# Substitutions in a minibinder for bile acid 7-alpha dehydratase

The target is bile acid 7-alpha dehydratase from Oceanospirillales.

Target sequence: MTLEERIEKLEALEDIRQLKHRYLNACDLKEVEAIRDCFAEGDIVIDYGPIGLFKDRDSFVGLFQEMACHDHVIDLHHGANPEIEVDGNQASARWALYYFNINGDTGATRQLGGFYQDEYRRIAGSWRIIKTTFKAHSISE

Starting binder sequence: SRREAAREFLRFAIENGPPSFAEQIYEISRYIDDDDDDDDDEEKEIVEALRDNGFPDAFIKNFRRYVYGR

Computed backbone of the complex, before any changes:
């Protein structure tokens, strides 16, 4: 592997970390256009089990607005411990999640821990999410 | 029981869905737990509550299939 290839791989790793952090921050701050921009245009896979299978970013963002964009839904997503594999313009990662929520109307708090399994593609120089799933490991209320 | 099946389905949705959706799911779970009416109108009332709280048709369809065998 050449020095250029090694640098390119390290840059991809950092770009993917920034992408995932941007997504999690956008979810917390309800920045729906920033959420949309984290996903690729066209065909993608967002598989949230009984919630639904979303094959495009617009359908997911629409549901996010309905389900999560309420003043009393006060979220914090901390993604950590990524295991990222990069192969050219494709990548995959497993992310640990610590999620903390406050209901702003009642003051109740909840915690949830779990893992994302993501796939990414570099398109026109930018990394985008093309597949994501989530599974909880622990839930506290 | 159907109430237990509903709790099980809603828990599964929390465990596999986006974490940001969990609060809405907990709210509907509390609605179901507080309802002690177990008659034929129960399904219609719960489905209306799901729809009124912004749950998509696909979720409601999956819920009905799991809980009521639809």
């Amino acid at each position: 592997m050449t020095l250029e290839e090694r640098i390119e791989k390290l840059e991809a790793l950092e770009d993917i970390r920034q992408l995932k952090h941007r997504y999690l921050n956008a979810c917390d701050l309800k920045e729906v256009e920033a959420i949309r921009d984290c996903f690729a245009e066209g065909d993608i896979v967002i598989d949230y089990g009984p919630i639904g299978l979303f094959k495009d970013r617009d359908s997911f963002v629409g549901l996010f607005q309905e389900m999560a964009c309420h003043d009393h839904v006060i979220d914090l997503h901390h993604g950590a411990n990524p295991e990222i594999e990069v192969d050219g313009n494709q990548a995959s990662a497993r992310w640990a999640l610590y999620y903390f929520n406050i209901n702003g109307d009642t003051g109740a708090t909840r915690q949830l821990g779990g893992f994302y399994q993501d796939e990414y593609r570099r398109i026109a120089g930018s990394w985008r999410i093309i597949k994501t799933t989530f599974k909880a490991h622990s839930i506290s209320e | 029981s159907r109430r237990e099946a509903a709790r099980e389905f809603l828990r599964f949705a929390i465990e596999n869905g986006p974490p940001s959706f969990a609060e809405q799911i907990y709210e509907i779970s509390r609605y179901i737990d507080d309802d002690d009416d177990d008659d034929d109108d129960e399904e219609k009332e719960i489905v209306e509550a799901l729809r009124d709280n912004g749950f998509p048709d696909a979720f409601i369809k999956n819920f009905r299939r799991y809980v009521y065998g639809r």

All structures and binding effects described here are computed predictions, not measurements.

## Helices 1 and 4 and the start of helix 2

Q: Could R11M cost the binder some of its grip on the target?

A: No, the predicted grip stays about as before. Arginine and methionine at this helix 1 position both only graze the target's I139, so the charge seems to contribute little. The starting design remains the baseline, the best design so far, on which each round builds.

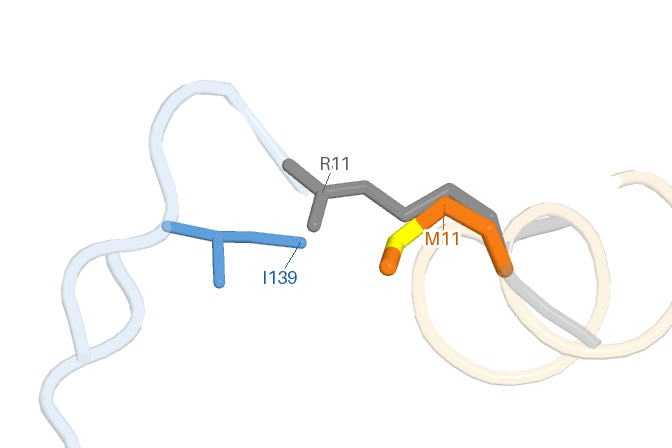
R11M beside the target's I139, with the old side chain in gray, the new one in orange and target residues in blue. Only one of the repeated predictions is pictured each time, with dashes for its possible hydrogen bonds; the text follows the consensus of the predictions, so the two can differ.

Q: Would the F59N variant bind the target less well than the baseline?

A: Yes, it is predicted to bind less well. In helix 4, the binder's F59 rests against the target's P50 and I51. Asparagine still touches I51 and hydrogen bonds to its backbone, but lets go of P50. The new bond apparently cannot replace a broad ring on this nonpolar patch, and F59 stays.

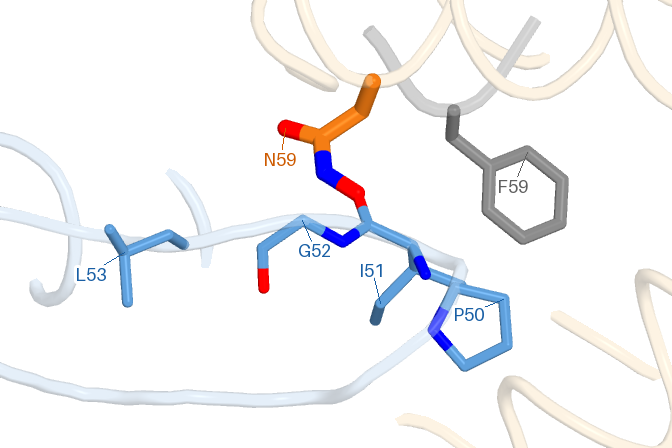
F59N with the target's P50, I51, G52 and L53.

Q: Is P18E expected to increase the binder's affinity for the target?

A: Yes, an increase is expected. Proline, in the loop before helix 2, touches the target's Y48 and I51. Glutamate keeps the Y48 contact and hydrogen bonds to the target's Y23, H77 and Y116, donors that suit a carboxylate and probably explain the gain.

Nearby, the binder's S20 moves its hydrogen bond from the target's D75 to H77, and the binder's F21 gains contact with the target's Y48 and F60. P18E joins the baseline.

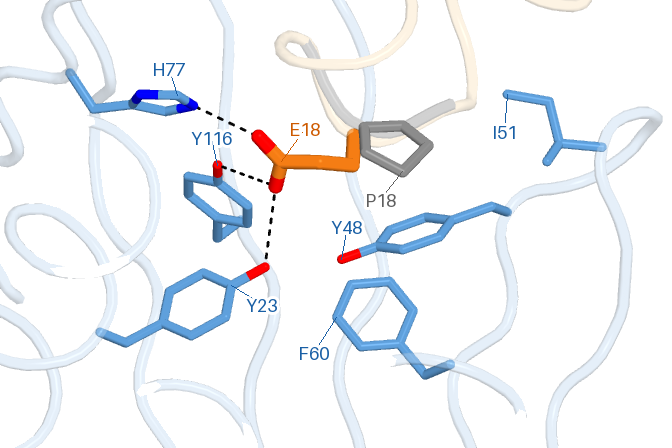
P18E among the target's Y23, Y48, I51, H77 and Y116.

Q: Is the F59T variant a stronger binder?

A: No, it is modelled as a weaker one. Threonine only brushes the target's I51, where phenylalanine covers both P50 and I51, and the binder's P56 loses the target's L63. Despite some new contacts elsewhere, the result echoes asparagine's and suggests that a small polar side chain covers too little of this patch. F59 is retained.

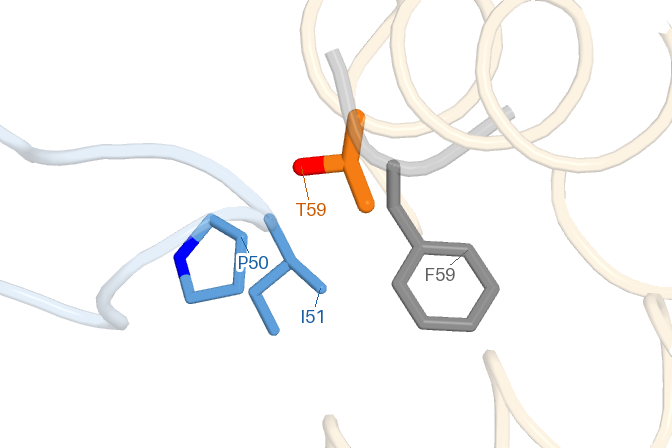
F59T next to the target's P50 and I51.

Q: Please excuse the basic question, but what does F21I do to affinity?

A: It sharply reduces the predicted affinity. From helix 2, the binder's F21 fills a hydrophobic pocket lined by the target's Y48, I51, F60, L63, F64, M67 and A68. Isoleucine reaches only I51 and L63. Both side chains are nonpolar, so the loss probably comes down to size and shape. The baseline keeps F21.

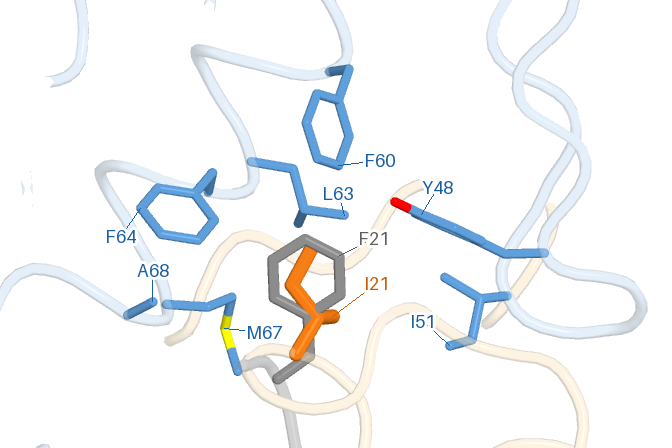
F21I among the target's Y48, I51, F60, L63, F64, M67 and A68.

Q: Is binding better after A58Q, or not?

A: Better, yes, according to the prediction. Alanine at this helix 4 position makes no lasting contact with the target. The longer glutamine lies against the target's G52 and hydrogen bonds to the backbone of L53. It likely helps by extending the interface without giving up an existing contact. A58Q is carried forward alongside P18E.

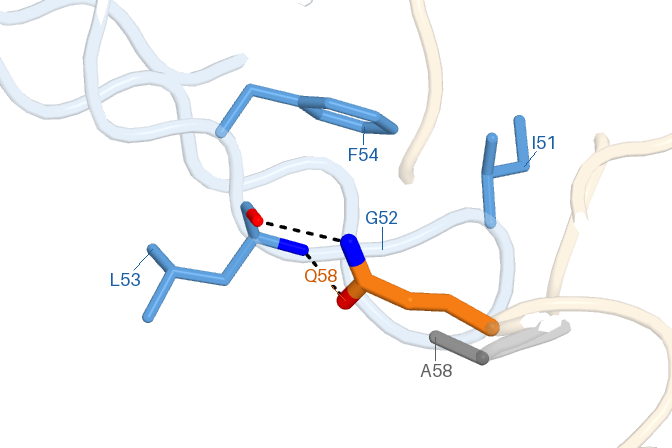
A58Q with the target's I51, G52, L53 and F54.

## The binder's loops and the middle of helix 2

Q: Could F55M loosen the binder's grip on the target?

A: No, the computed grip is much the same. The binder's F55, in the loop before helix 4, leans on the target's M67, and methionine does likewise, so this contact does not appear to need a ring. Meanwhile, the binder's Q24 replaces its E27 as hydrogen bond partner to the target's H72. The substitution is not kept.

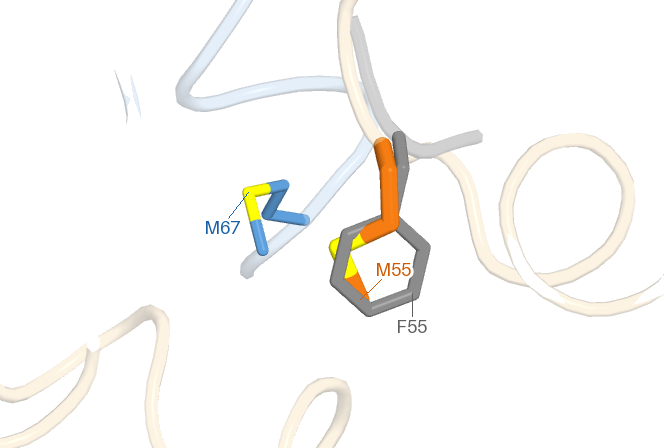
F55M beside the target's M67.

Q: Would the E18F variant bind less well than the baseline?

A: Yes, far less well in the prediction. Phenylalanine at this loop position meets the target's Y48, F60 and F64, but cannot form glutamate's hydrogen bonds to Y23, H77 and Y116. Leaving those polar groups without their partner probably costs much more than the added aromatic contact returns. E18 stays.

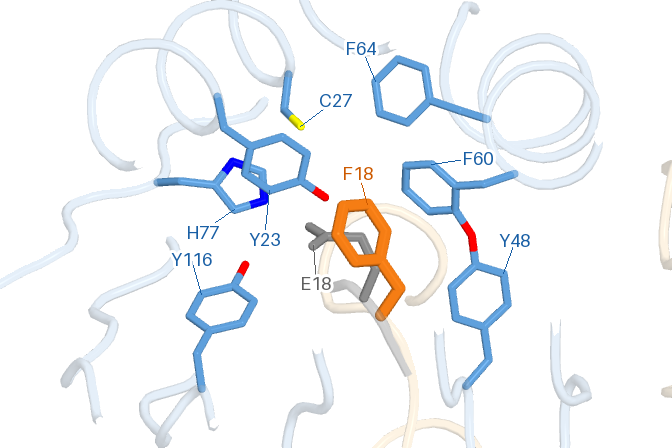
E18F among the target's Y23, Y48, F60, F64, H77 and Y116.

Q: Is E23Q expected to increase affinity for the target?

A: No, little change is expected. In helix 2, the binder's E23 touches the target's V73, hydrogen bonds to N103 and forms a salt bridge with R110. Neutral glutamine gives up the bridge and hydrogen bonds instead to the target's N101 and the backbone of H72. The exchange seems roughly even, and the baseline keeps E23.

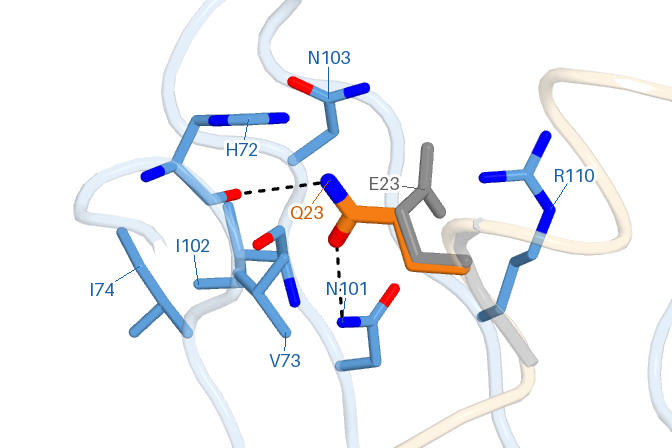
E23Q with the target's H72, V73, N101, N103 and R110.

Q: Is the A22F variant a stronger binder?

A: No, it is predicted to bind about as well. Alanine at this helix 2 position has no persistent partner, whereas phenylalanine reaches the target's Y99, R110, L112 and I139. The binder's R11 also gains a salt bridge with the target's E141. These contacts do not explain the lack of improvement. A22 remains.

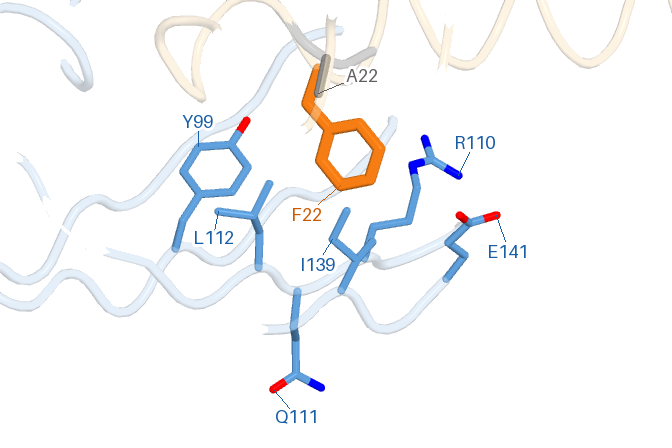
A22F near the target's Y99, R110, L112, I139 and E141.

Q: A basic question, perhaps, but what does G54N do to affinity?

A: It leaves the predicted affinity about where it is. Glycine, in the loop before helix 4, only skims the target's E66 and M67. Asparagine sits against E66 and hydrogen bonds to it, a bond that may do little more than replace bonds to water. The baseline keeps G54.

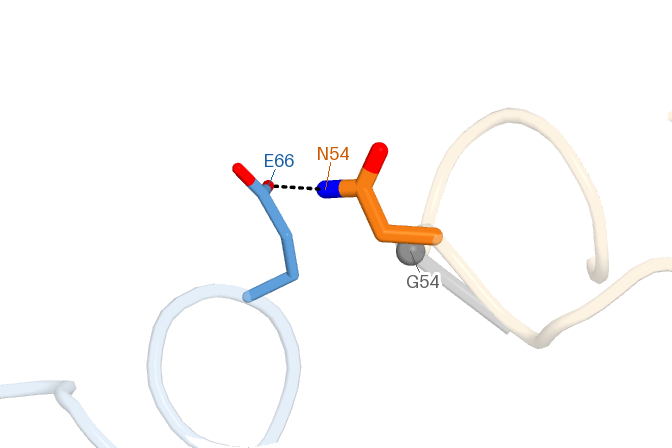
G54N beside the target's E66.

## Along helices 1 and 2 and the loop between them

Q: Is binding better after F9I, or not?

A: It is not; the modelled binding is worse. The binder's F9, in helix 1, lies against the target's P50. So does isoleucine, and some contacts even appear elsewhere, so the contacts alone do not account for the loss. A flat aromatic face may fit the proline ring better than a branched chain does. F9 stays.

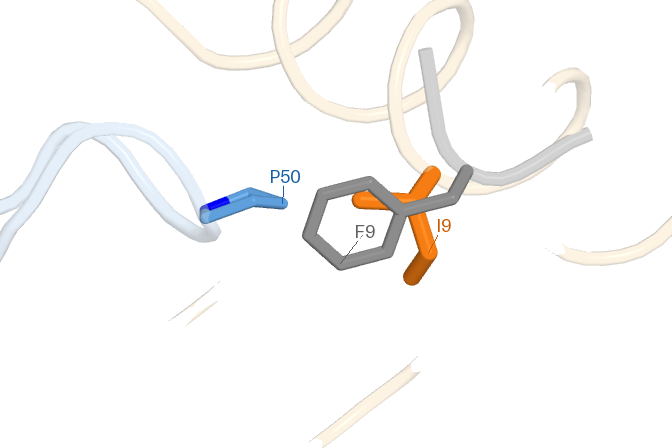
F9I next to the target's P50.

Q: Could E23D cost the binder some of its grip?

A: No, the predicted grip holds about steady. Though shorter, aspartate preserves the links from helix 2 to the target's V73, N103 and R110, salt bridge included, and adds a hydrogen bond to H72. Together with E23Q, this suggests that the polar patch accommodates several arrangements. The baseline is unchanged.

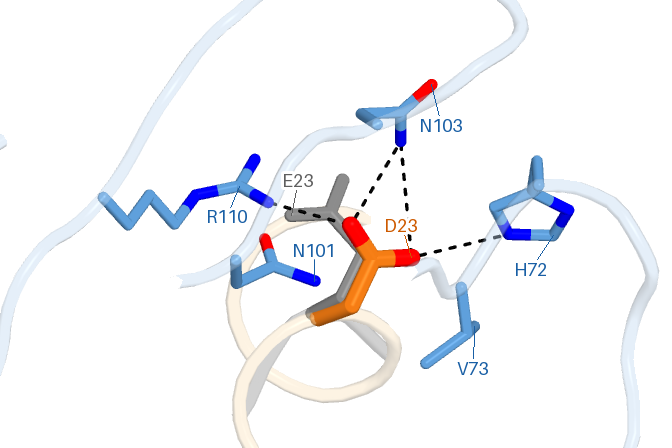
E23D with the target's H72, V73, N101, N103 and R110.

Q: Would the Q24D variant bind the target less well than the baseline?

A: Yes, it is expected to bind less well. In helix 2, the binder's Q24 lies along the target's M67 and H70. Aspartate still touches M67 and hydrogen bonds to H70, so the contacts offer no clear cause. A charge on a short side chain may be costly beside the nonpolar methionine. Q24 is retained.

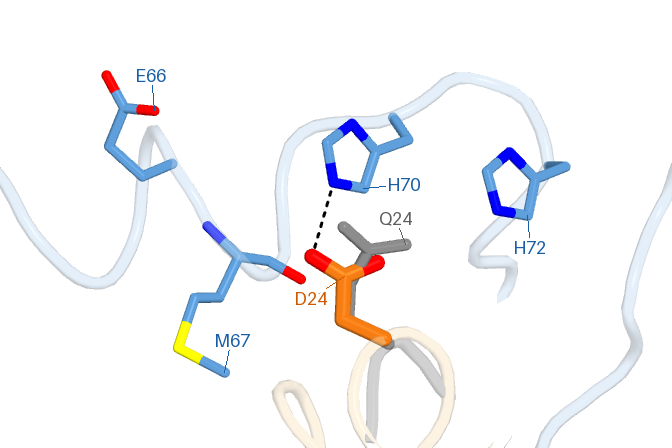
Q24D near the target's E66, M67, H70 and H72.

Q: Is R30L expected to raise the binder's affinity?

A: No, no real change is expected. Farther along helix 2, the binder's R30 has only a glancing contact with the target's N103, and leucine has no consistent contact at all. The position seems too peripheral for this swap to matter, and R30 stays.

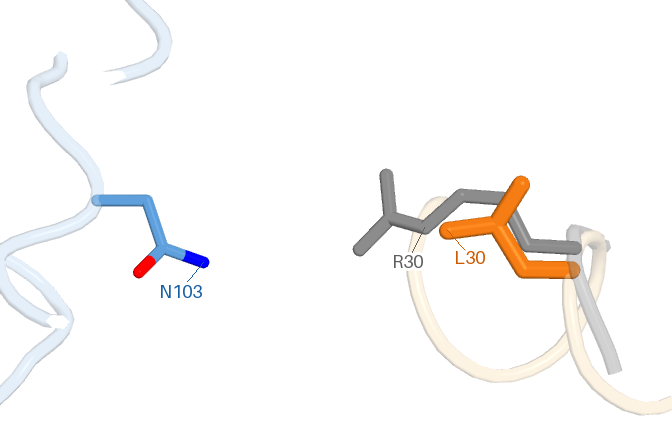
R30L beside the target's N103.

Q: Is the E18I variant a stronger binder?

A: No, it is predicted to be a much weaker one. Isoleucine in this loop touches the target's Y48 and F60 but forfeits the hydrogen bonds to Y23, H77 and Y116. The binder's Q58 also loses its bond to the target's L53 backbone. As with phenylalanine, nonpolar contact appears unable to make up for the polar network. The baseline keeps E18.

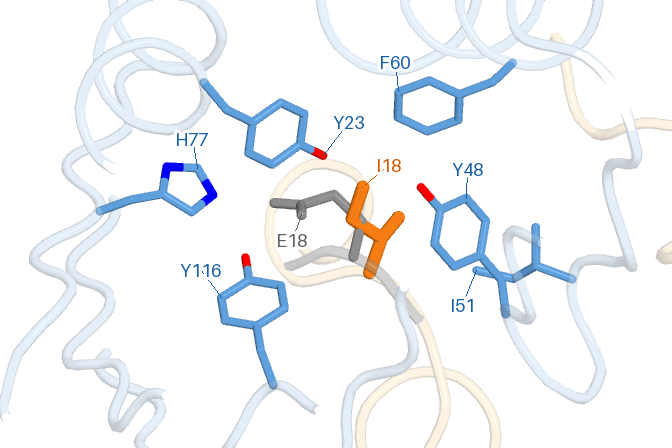
E18I among the target's Y23, Y48, F60, H77 and Y116.

## The whole interface

The best design carries P18E+A58Q and is predicted to bind far better than the starting design, with a confidently modelled interface.

Final binder sequence: SRREAAREFLRFAIENGEPSFAEQIYEISRYIDDDDDDDDDEEKEIVEALRDNGFPDQFIKNFRRYVYGR

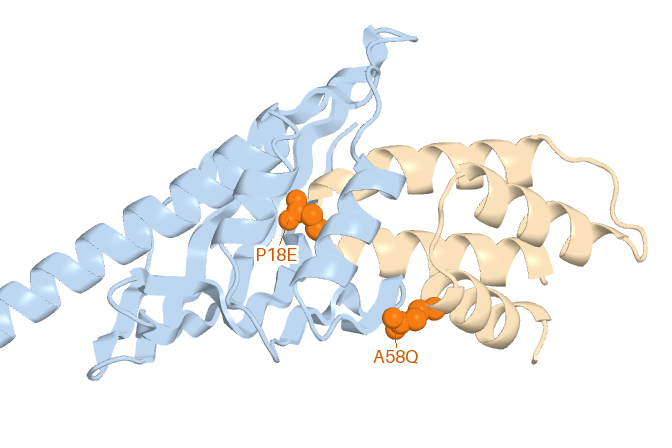
The final complex, with the target in pale blue, the binder in pale orange and the side chains changed by P18E+A58Q as orange spheres.

The predictions favor a polar anchor and an aromatic anchor close together. Glutamate at binder position 18 pairs with the target's Y23, H77 and Y116, while phenylalanine at position 21 fills the neighboring hydrophobic pocket. Around them, the predictions favor phenylalanines at binder positions 9 and 59 over the target's P50 and I51 patch, glutamine at 58 to reach the target's L53 backbone, and glutamine over aspartate at 24, beside the target's M67.

Binder position 23 accepts glutamate, glutamine or aspartate, and 55 accepts phenylalanine or methionine. The substitutions tried at 11, 22, 30 and 54 make little predicted difference, even where they add contacts. The changes to avoid, by these predictions, are nonpolar replacements for the binder's E18, smaller side chains in place of its rings at 9, 21 and 59, and a short acidic side chain at 24.